Scientist: The target is a group-specific protein from Lysinibacillus.

Target sequence: MEKSLLIQLDATYVLNFMIYLQNLYLNEKLDDDNLKYPFMQSASPFIETFEEKFQDLWNELLVRLCEKESNDVEIFYNEKRLFYETLFERDTSKHFNEIYKAFSVWWRSLAGQFSVERSVGDKAQNLYNDLSNGLKQSGRKPQKYLHITLIFDEYVIGKSVSIPYFLTVSIQDFWINYKSLVPKLQESIK

Starting binder: MDELKKSLKGSEGLAEALKRYKASEELIERFFSVLNSDDDDKEKVFKELLKVLQEIFMEALRQ

Backbone model:
Amino acid sequence: MEKSLLIQLDATYVLNFMIYLQNLYLNEKLDDDNLKYPFMQSASPFIETFEEKFQDLWNELLVRLCEKESNDVEIFYNEKRLFYETLFERDTSKHFNEIYKAFSVWWRSLAGQFSVERSVGDKAQNLYNDLSNGLKQSGRKPQKYLHITLIFDEYVIGKSVSIPYFLTVSIQDFWINYKSLVPKLQESIK
Amino acid sequence: MDELKKSLKGSEGLAEALKRYKASEELIERFFSVLNSDDDDKEKVFKELLKVLQEIFMEALRQ
């Protein structure tokens, strides 16, 4: 059987929870008219070194998700303490639990996972066509299954480790920044 | 609503989907209207999408 490019697009609980926390953190400095989606009125007792610890945790999670797809659900449900102990001030577990619960309500609503995956719809087919044609024109064959993890907003706090054939892509990348997205992905699958 | 019906899995009924997603029929229709928009101003459409999604989030929290 000839290998063609295989692409998996899915939204992960873990990375979208991280972007949810990122936006809560960023919103602490924004007025009500400029709040990043999704937002609610709540204090977020994040640690002073949030940005450094966030980047470290983000990269740890990318590696773990790449190693095993079921880690997404297992980390989100069974390792809640990882997020709390890394990103929140001591003795604030009540606030963390409220944030975790609000995220869970959001993610299971129409606005969460469903909307993230549905929003890229036919744009995902365009991406497949562009990447497949690029490989054919260069005479290269894909070495692996390309896994794209969808996130609802951009990761802006830090930098992601580079993992071949495993990338995060935001809805905004598909809708607004598609021209920049294609070359970035082409570099990843070389 | 027809778009939601097409997106439903297996034997899930419309009433069950509305309950699971915790969103009013009006918000669901608005979501799909924005999602399927032909408007070339993608930033405008994306901003409108986020407004609808925020309203859906707030409705889900109240339930």

Colleague: All the structures and binding outcomes here are computed predictions, not measurements.

Scientist: The first trial puts Leu53Ile and Phe57Ile into the binder. Which is predicted to bind more tightly, the variant or the parent sequence?

Colleague: The parent, by far. In binder helix 3, Leu53 rests against target Tyr37, Ala111 and Ser115, and Phe57 against target Pro38 and Trp106. The variant cannot be placed reliably. Two beta-branched side chains may fit poorly here, but their effects can't be separated.

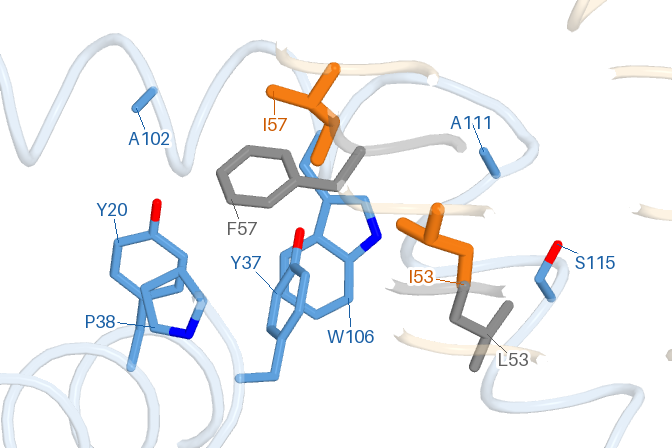
Phe57Ile and Leu53Ile near target Tyr37, Trp106 and Ala111, with old side chains gray, new ones orange and target residues blue. Only one of the repeated predictions is pictured each time, with dashes for its possible hydrogen bonds; the text goes by what most predictions agree on, which may be fewer bonds.

Scientist: Is a variant with Phe46Glu and Ala60Met expected to bind worse than the parent sequence?

Colleague: Yes, far worse, with no dependable pose. Both sit in helix 3. Phe46 covers target Ile171, Gln172, Trp175 and Ile176, a largely nonpolar patch that probably disfavors a charge. Ala60 just grazes target Val105 and Ser109, where methionine may lack room.

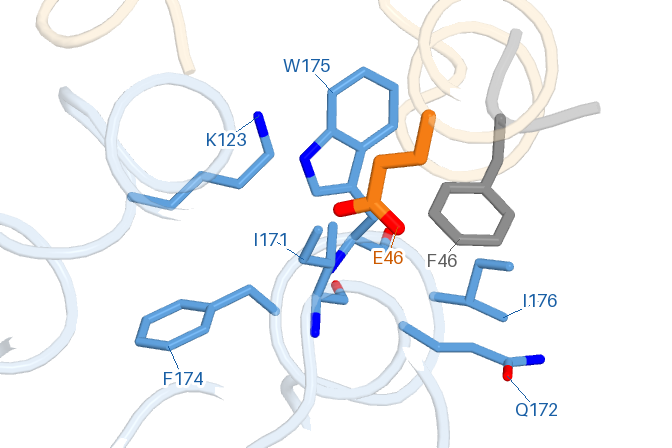
Phe46Glu, overlaid on the earlier pose, near target Ile171, Trp175 and Ile176.

Scientist: Do Glu3Trp and Ala60Gly compromise predicted binding?

Colleague: Yes, severely, and the binder's placement becomes uncertain. Glu3, in helix 1, has no stable contact to lose. Glycine at 60 could loosen helix 3, though the contacts don't explain so large a drop.

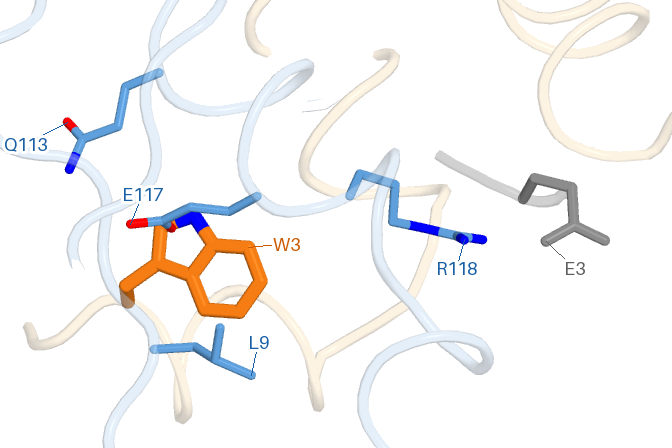
Glu3Trp, overlaid on the earlier pose, near target Leu9, Glu117 and Arg118.

Scientist: Compare Ala23Pro plus Leu49Phe with the parent sequence. Which has the stronger predicted binding?

Colleague: The variant, which becomes the parent sequence. In a binder loop, Pro23 meets target Leu110, which Ala23 does not steadily reach, while binder Tyr21 and Ile28 let go of it. In helix 3, Phe49 keeps leucine's contact with target Trp175 and adds target Ser119. A stiffer loop and a broader ring could each help.

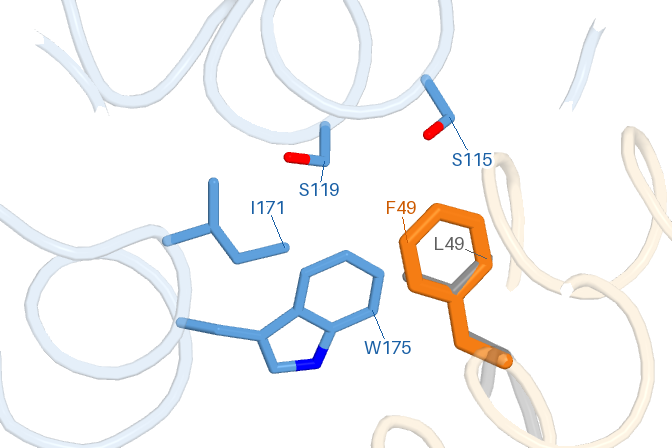
Leu49Phe near target Ser119 and Trp175.

Scientist: Are Met1Glu and Leu53Ile together predicted to bind worse?

Colleague: No, about the same, so the parent stays. The binder's first residue brushes target Ser4 either way. Ile53 keeps target Ala111 but loses Tyr37 and Ser115. Isoleucine is tolerated in this setting, which casts suspicion on Phe57Ile in the first trial, although the parent has since changed.

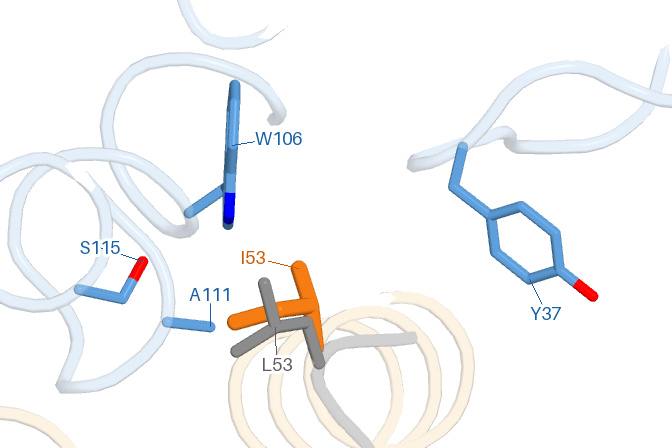
Leu53Ile near target Tyr37, Ala111 and Ser115.

Scientist: Do Lys5Arg and Ile56Met weaken modelled binding?

Colleague: Yes, they do. In helix 1, Lys5 makes backbone hydrogen bonds with target Ile7 and Leu9, whereas Arg5 has no lasting contact. In helix 3, Met56 touches target Leu110 and Ala111 just as isoleucine does. The visible loss is in helix 1, but the more flexible methionine may also cost something.

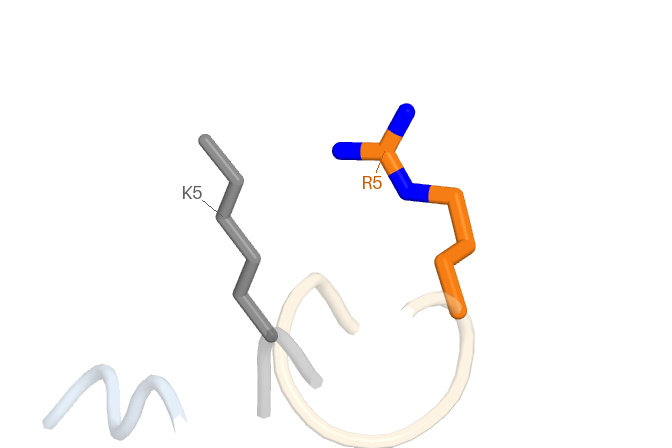
Lys5Arg, with the old binder overlaid on the new pose and no target residue near enough to draw.

Scientist: Which do the predictions prefer, the parent sequence or Lys6Arg with Pro23Lys?

Colleague: The parent. Lys6 in helix 1 skims target Leu9, Gly121 and Ala124, and Pro23 lies against target Leu110. Neither replacement holds a contact, and the pose shifts, with binder Leu4 losing target Ile7 and Ala124. Lysine plausibly suits Leu110 less well than proline's compact, nonpolar ring.

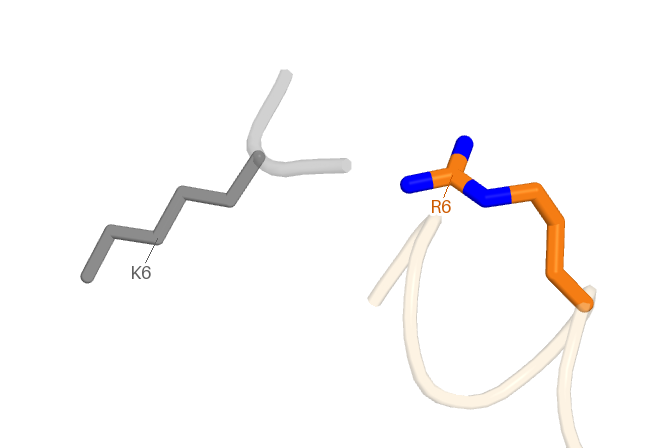
Lys6Arg, with the old binder overlaid on the new pose and no target residue within drawing range.

Scientist: Is Phe32Tyr with Leu53Phe worse in predicted binding?

Colleague: Yes, much worse, and no trustworthy pose emerges. Phe32 in helix 2 only lightly touches target Phe114. Leu53 sits among target Tyr37, Ala111 and Ser115, where a rigid ring may be too bulky, though the new hydroxyl at 32 could contribute.

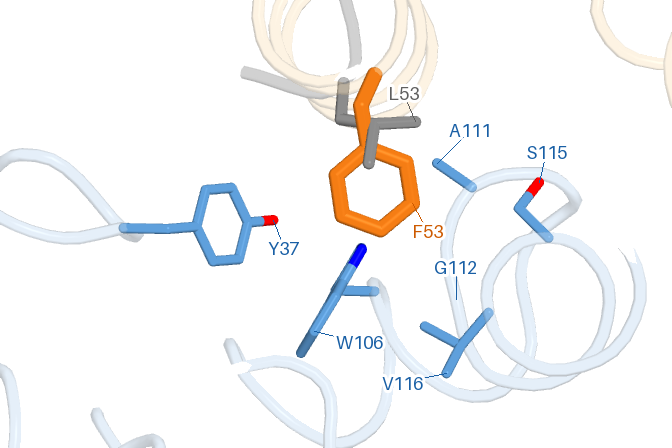
Leu53Phe near target Tyr37, Trp106, Ala111 and Ser115.

Scientist: Do Asp2Leu and Leu50Trp compromise expected affinity?

Colleague: No, they roughly match the parent, which is kept. Near the binder's N-terminus, Asp2 hydrogen-bonds to target Ser4 and Tyr128, while leucine merely grazes Tyr128. In helix 3, Leu50 touches target Tyr37, and tryptophan adds Pro38, Trp106, Phe152 and Ile171. Gains and losses may cancel, or neither may matter much.

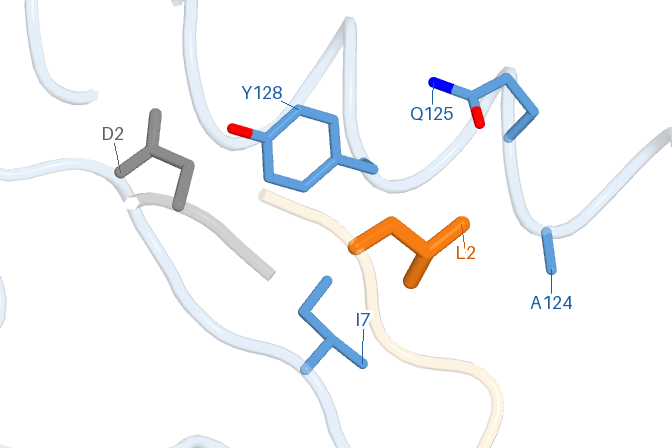
Asp2Leu, with the old binder overlaid on the new pose, near target Ile7 and Tyr128.

Scientist: Set Lys6Met and Glu43Asp against the parent sequence. Which is modelled as tighter?

Colleague: Neither, so both substitutions are left behind. Met6 turns lysine's glancing contacts into packing against target Ile7, Leu9, Ala124 and Tyr128. In helix 3, Asp43 touches target Ile176 as glutamate does. Binder Leu35 loses target Trp175, and the extra packing brings no net benefit.

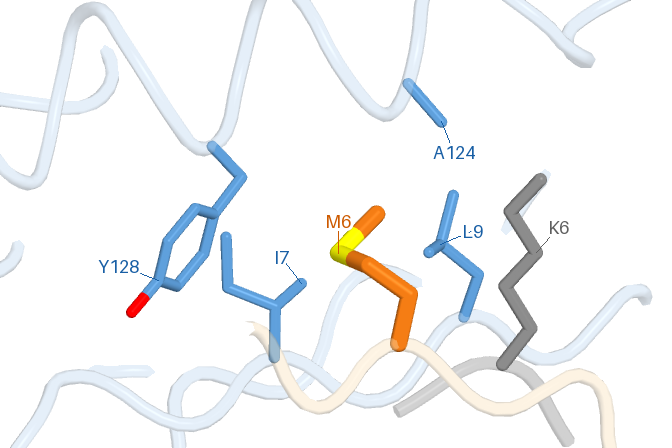
Lys6Met near target Ile7, Leu9, Ala124 and Tyr128.

Scientist: Would Leu14Tyr and Ala60Leu be expected to bind worse?

Colleague: Yes, far worse. In helix 1, Tyr14 keeps leucine's contact with target Phe114 and adds Leu110, and Leu60 presses against target Trp106 and Ser109. But binder Tyr21 loses target Arg108 and Ser109, and binder Pro23 loses target Leu110. The larger side chains may be pushing that loop away.

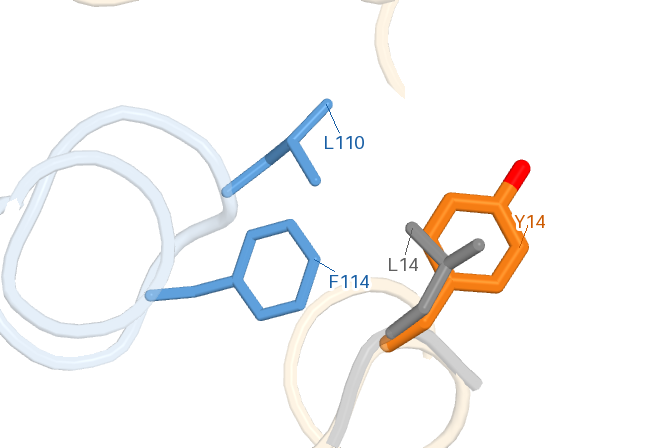
Leu14Tyr near target Leu110 and Phe114.

Scientist: Do Lys9Tyr and Leu53Tyr harm predicted binding?

Colleague: Yes, greatly. In helix 1, Tyr9 trades lysine's faint contacts for packing on target Arg118. Tyr53 keeps target Ala111 and Ser115 but loses Tyr37, and farther along helix 3, Leu61 leaves target Met40. As with phenylalanine, crowding at 53 is a plausible cause, though it isn't isolated.

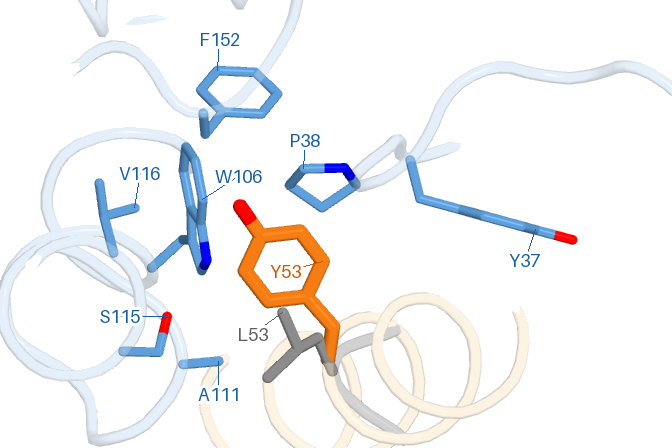
Leu53Tyr near target Tyr37, Trp106, Ala111 and Ser115.

Scientist: Between Leu14Ile plus Tyr21Glu and the parent sequence, which should bind more tightly?

Colleague: The parent is predicted to. Ile14 retains target Phe114 and adds Leu110. But Tyr21, in the binder loop, lies across target Val105, Arg108 and Ser109, and glutamate holds none of them, despite being opposite in charge to arginine. That suggests the ring's broad surface is what counts.

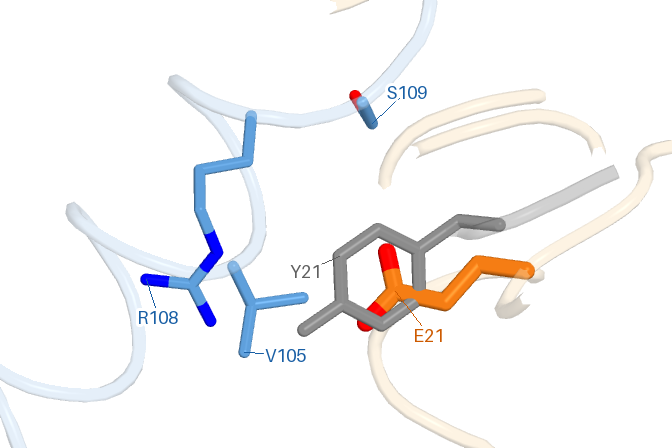
Tyr21Glu near target Val105, Arg108 and Ser109.

Scientist: Is the Lys9Ile and Phe57Leu variant a worse binder in the predictions?

Colleague: No, it is equivalent, and the parent stands. Ile9 exchanges lysine's slight contacts for target Phe114. Leu57 keeps target Trp106 but loses Pro38, while binder Gln54 moves its hydrogen bond from the backbone of target Phe39 to that of Pro38. So 57 apparently need not be aromatic, and leucine may fit better than isoleucine.

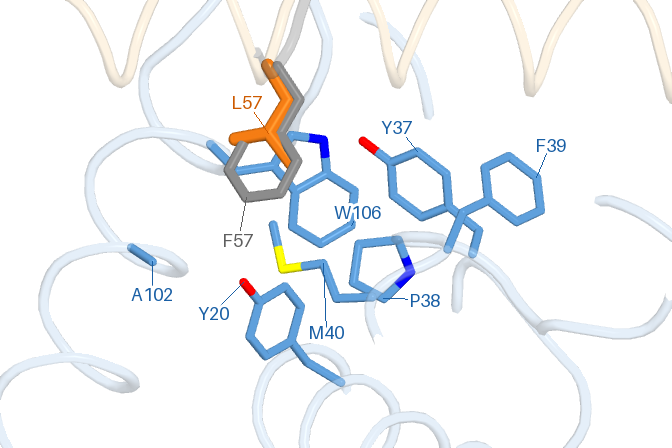
Phe57Leu near target Pro38, Phe39 and Trp106.

Scientist: Do Gly13Ile and Glu16Asp compromise modelled binding?

Colleague: No, they improve it, and both enter the parent sequence. In helix 1, Gly13 hardly reaches target Phe114, whereas isoleucine packs against it and target Gln113. Asp16 forms a salt bridge with target Arg108, where glutamate has no steady contact. Binder Ala17 also settles against target Ser109. Nonpolar packing, charge pairing or both could explain the gain.

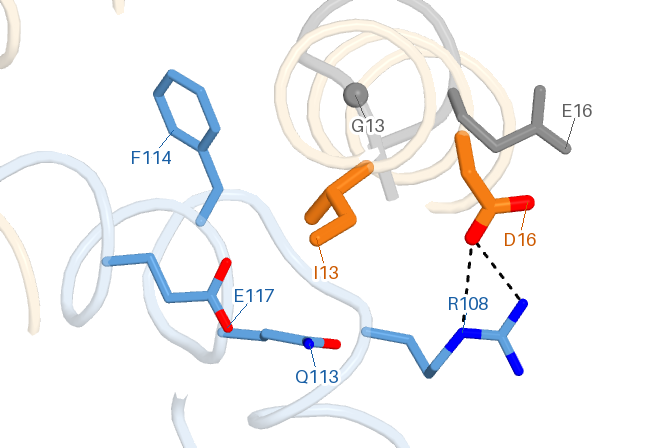
Gly13Ile and Glu16Asp near target Arg108, Gln113 and Phe114.

Scientist: Compare Tyr21Gly plus Leu53Thr with this parent sequence. Which is computed to bind more tightly?

Colleague: The parent. Gly21 gives up tyrosine's contacts with target Val105, Arg108 and Ser109. Thr53 still touches target Tyr37 and Ala111 and gains a hydrogen bond to Tyr37, but loses Ser115. The lost ring probably matters again, though the smaller, polar threonine may share the blame.

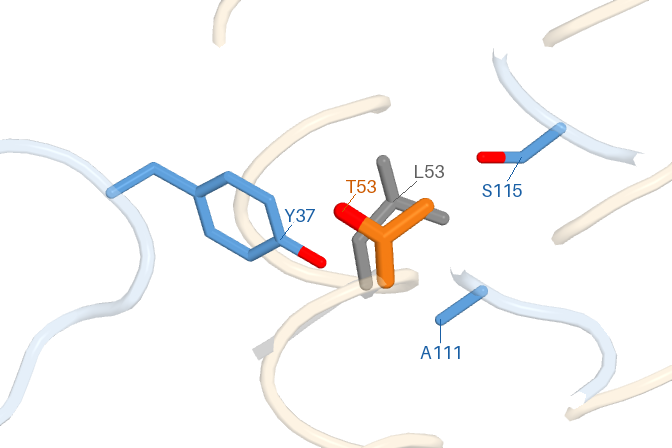
Leu53Thr near target Tyr37, Ala111 and Ser115.

Scientist: Which design is best overall?

Colleague: The one carrying Gly13Ile, Glu16Asp, Ala23Pro and Leu49Phe. It is predicted to bind better than the start, with a confidently modelled interface.

Final binder: MDELKKSLKGSEILADALKRYKPSEELIERFFSVLNSDDDDKEKVFKEFLKVLQEIFMEALRQ

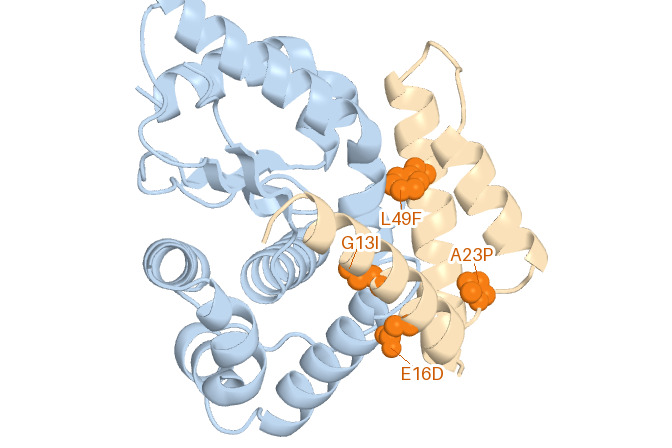
The whole final complex, with the target pale blue, the binder pale orange and side chains that differ from the start as orange spheres.

Scientist: What does this target want from a binder?

Colleague: The predictions favor broad nonpolar coverage with a few paired charges. Binder Phe46 and Phe49, helped by Leu35 and Val45, cover the patch around target Trp175. Binder Ile13, Leu14, Phe31 and Phe32 gather around target Phe114, while Pro23, Phe31 and Ile56 meet target Leu110. An aromatic ring at binder position 21 suits target Val105, Arg108 and Ser109. Binder Asp16 pairs with target Arg108, and binder Lys9 with target Glu117.

Along helix 3, the predictions favor a medium aliphatic side chain at 53, facing target Ala111, phenylalanine or leucine at 57, against target Trp106, and alanine at 60. They argue against rings at 53, a charge at 46, replacing Tyr21, Pro23 or Ala60, and adding bulk merely to make more contacts. Since every substitution comes with a partner, each of these single-position preferences remains an inference.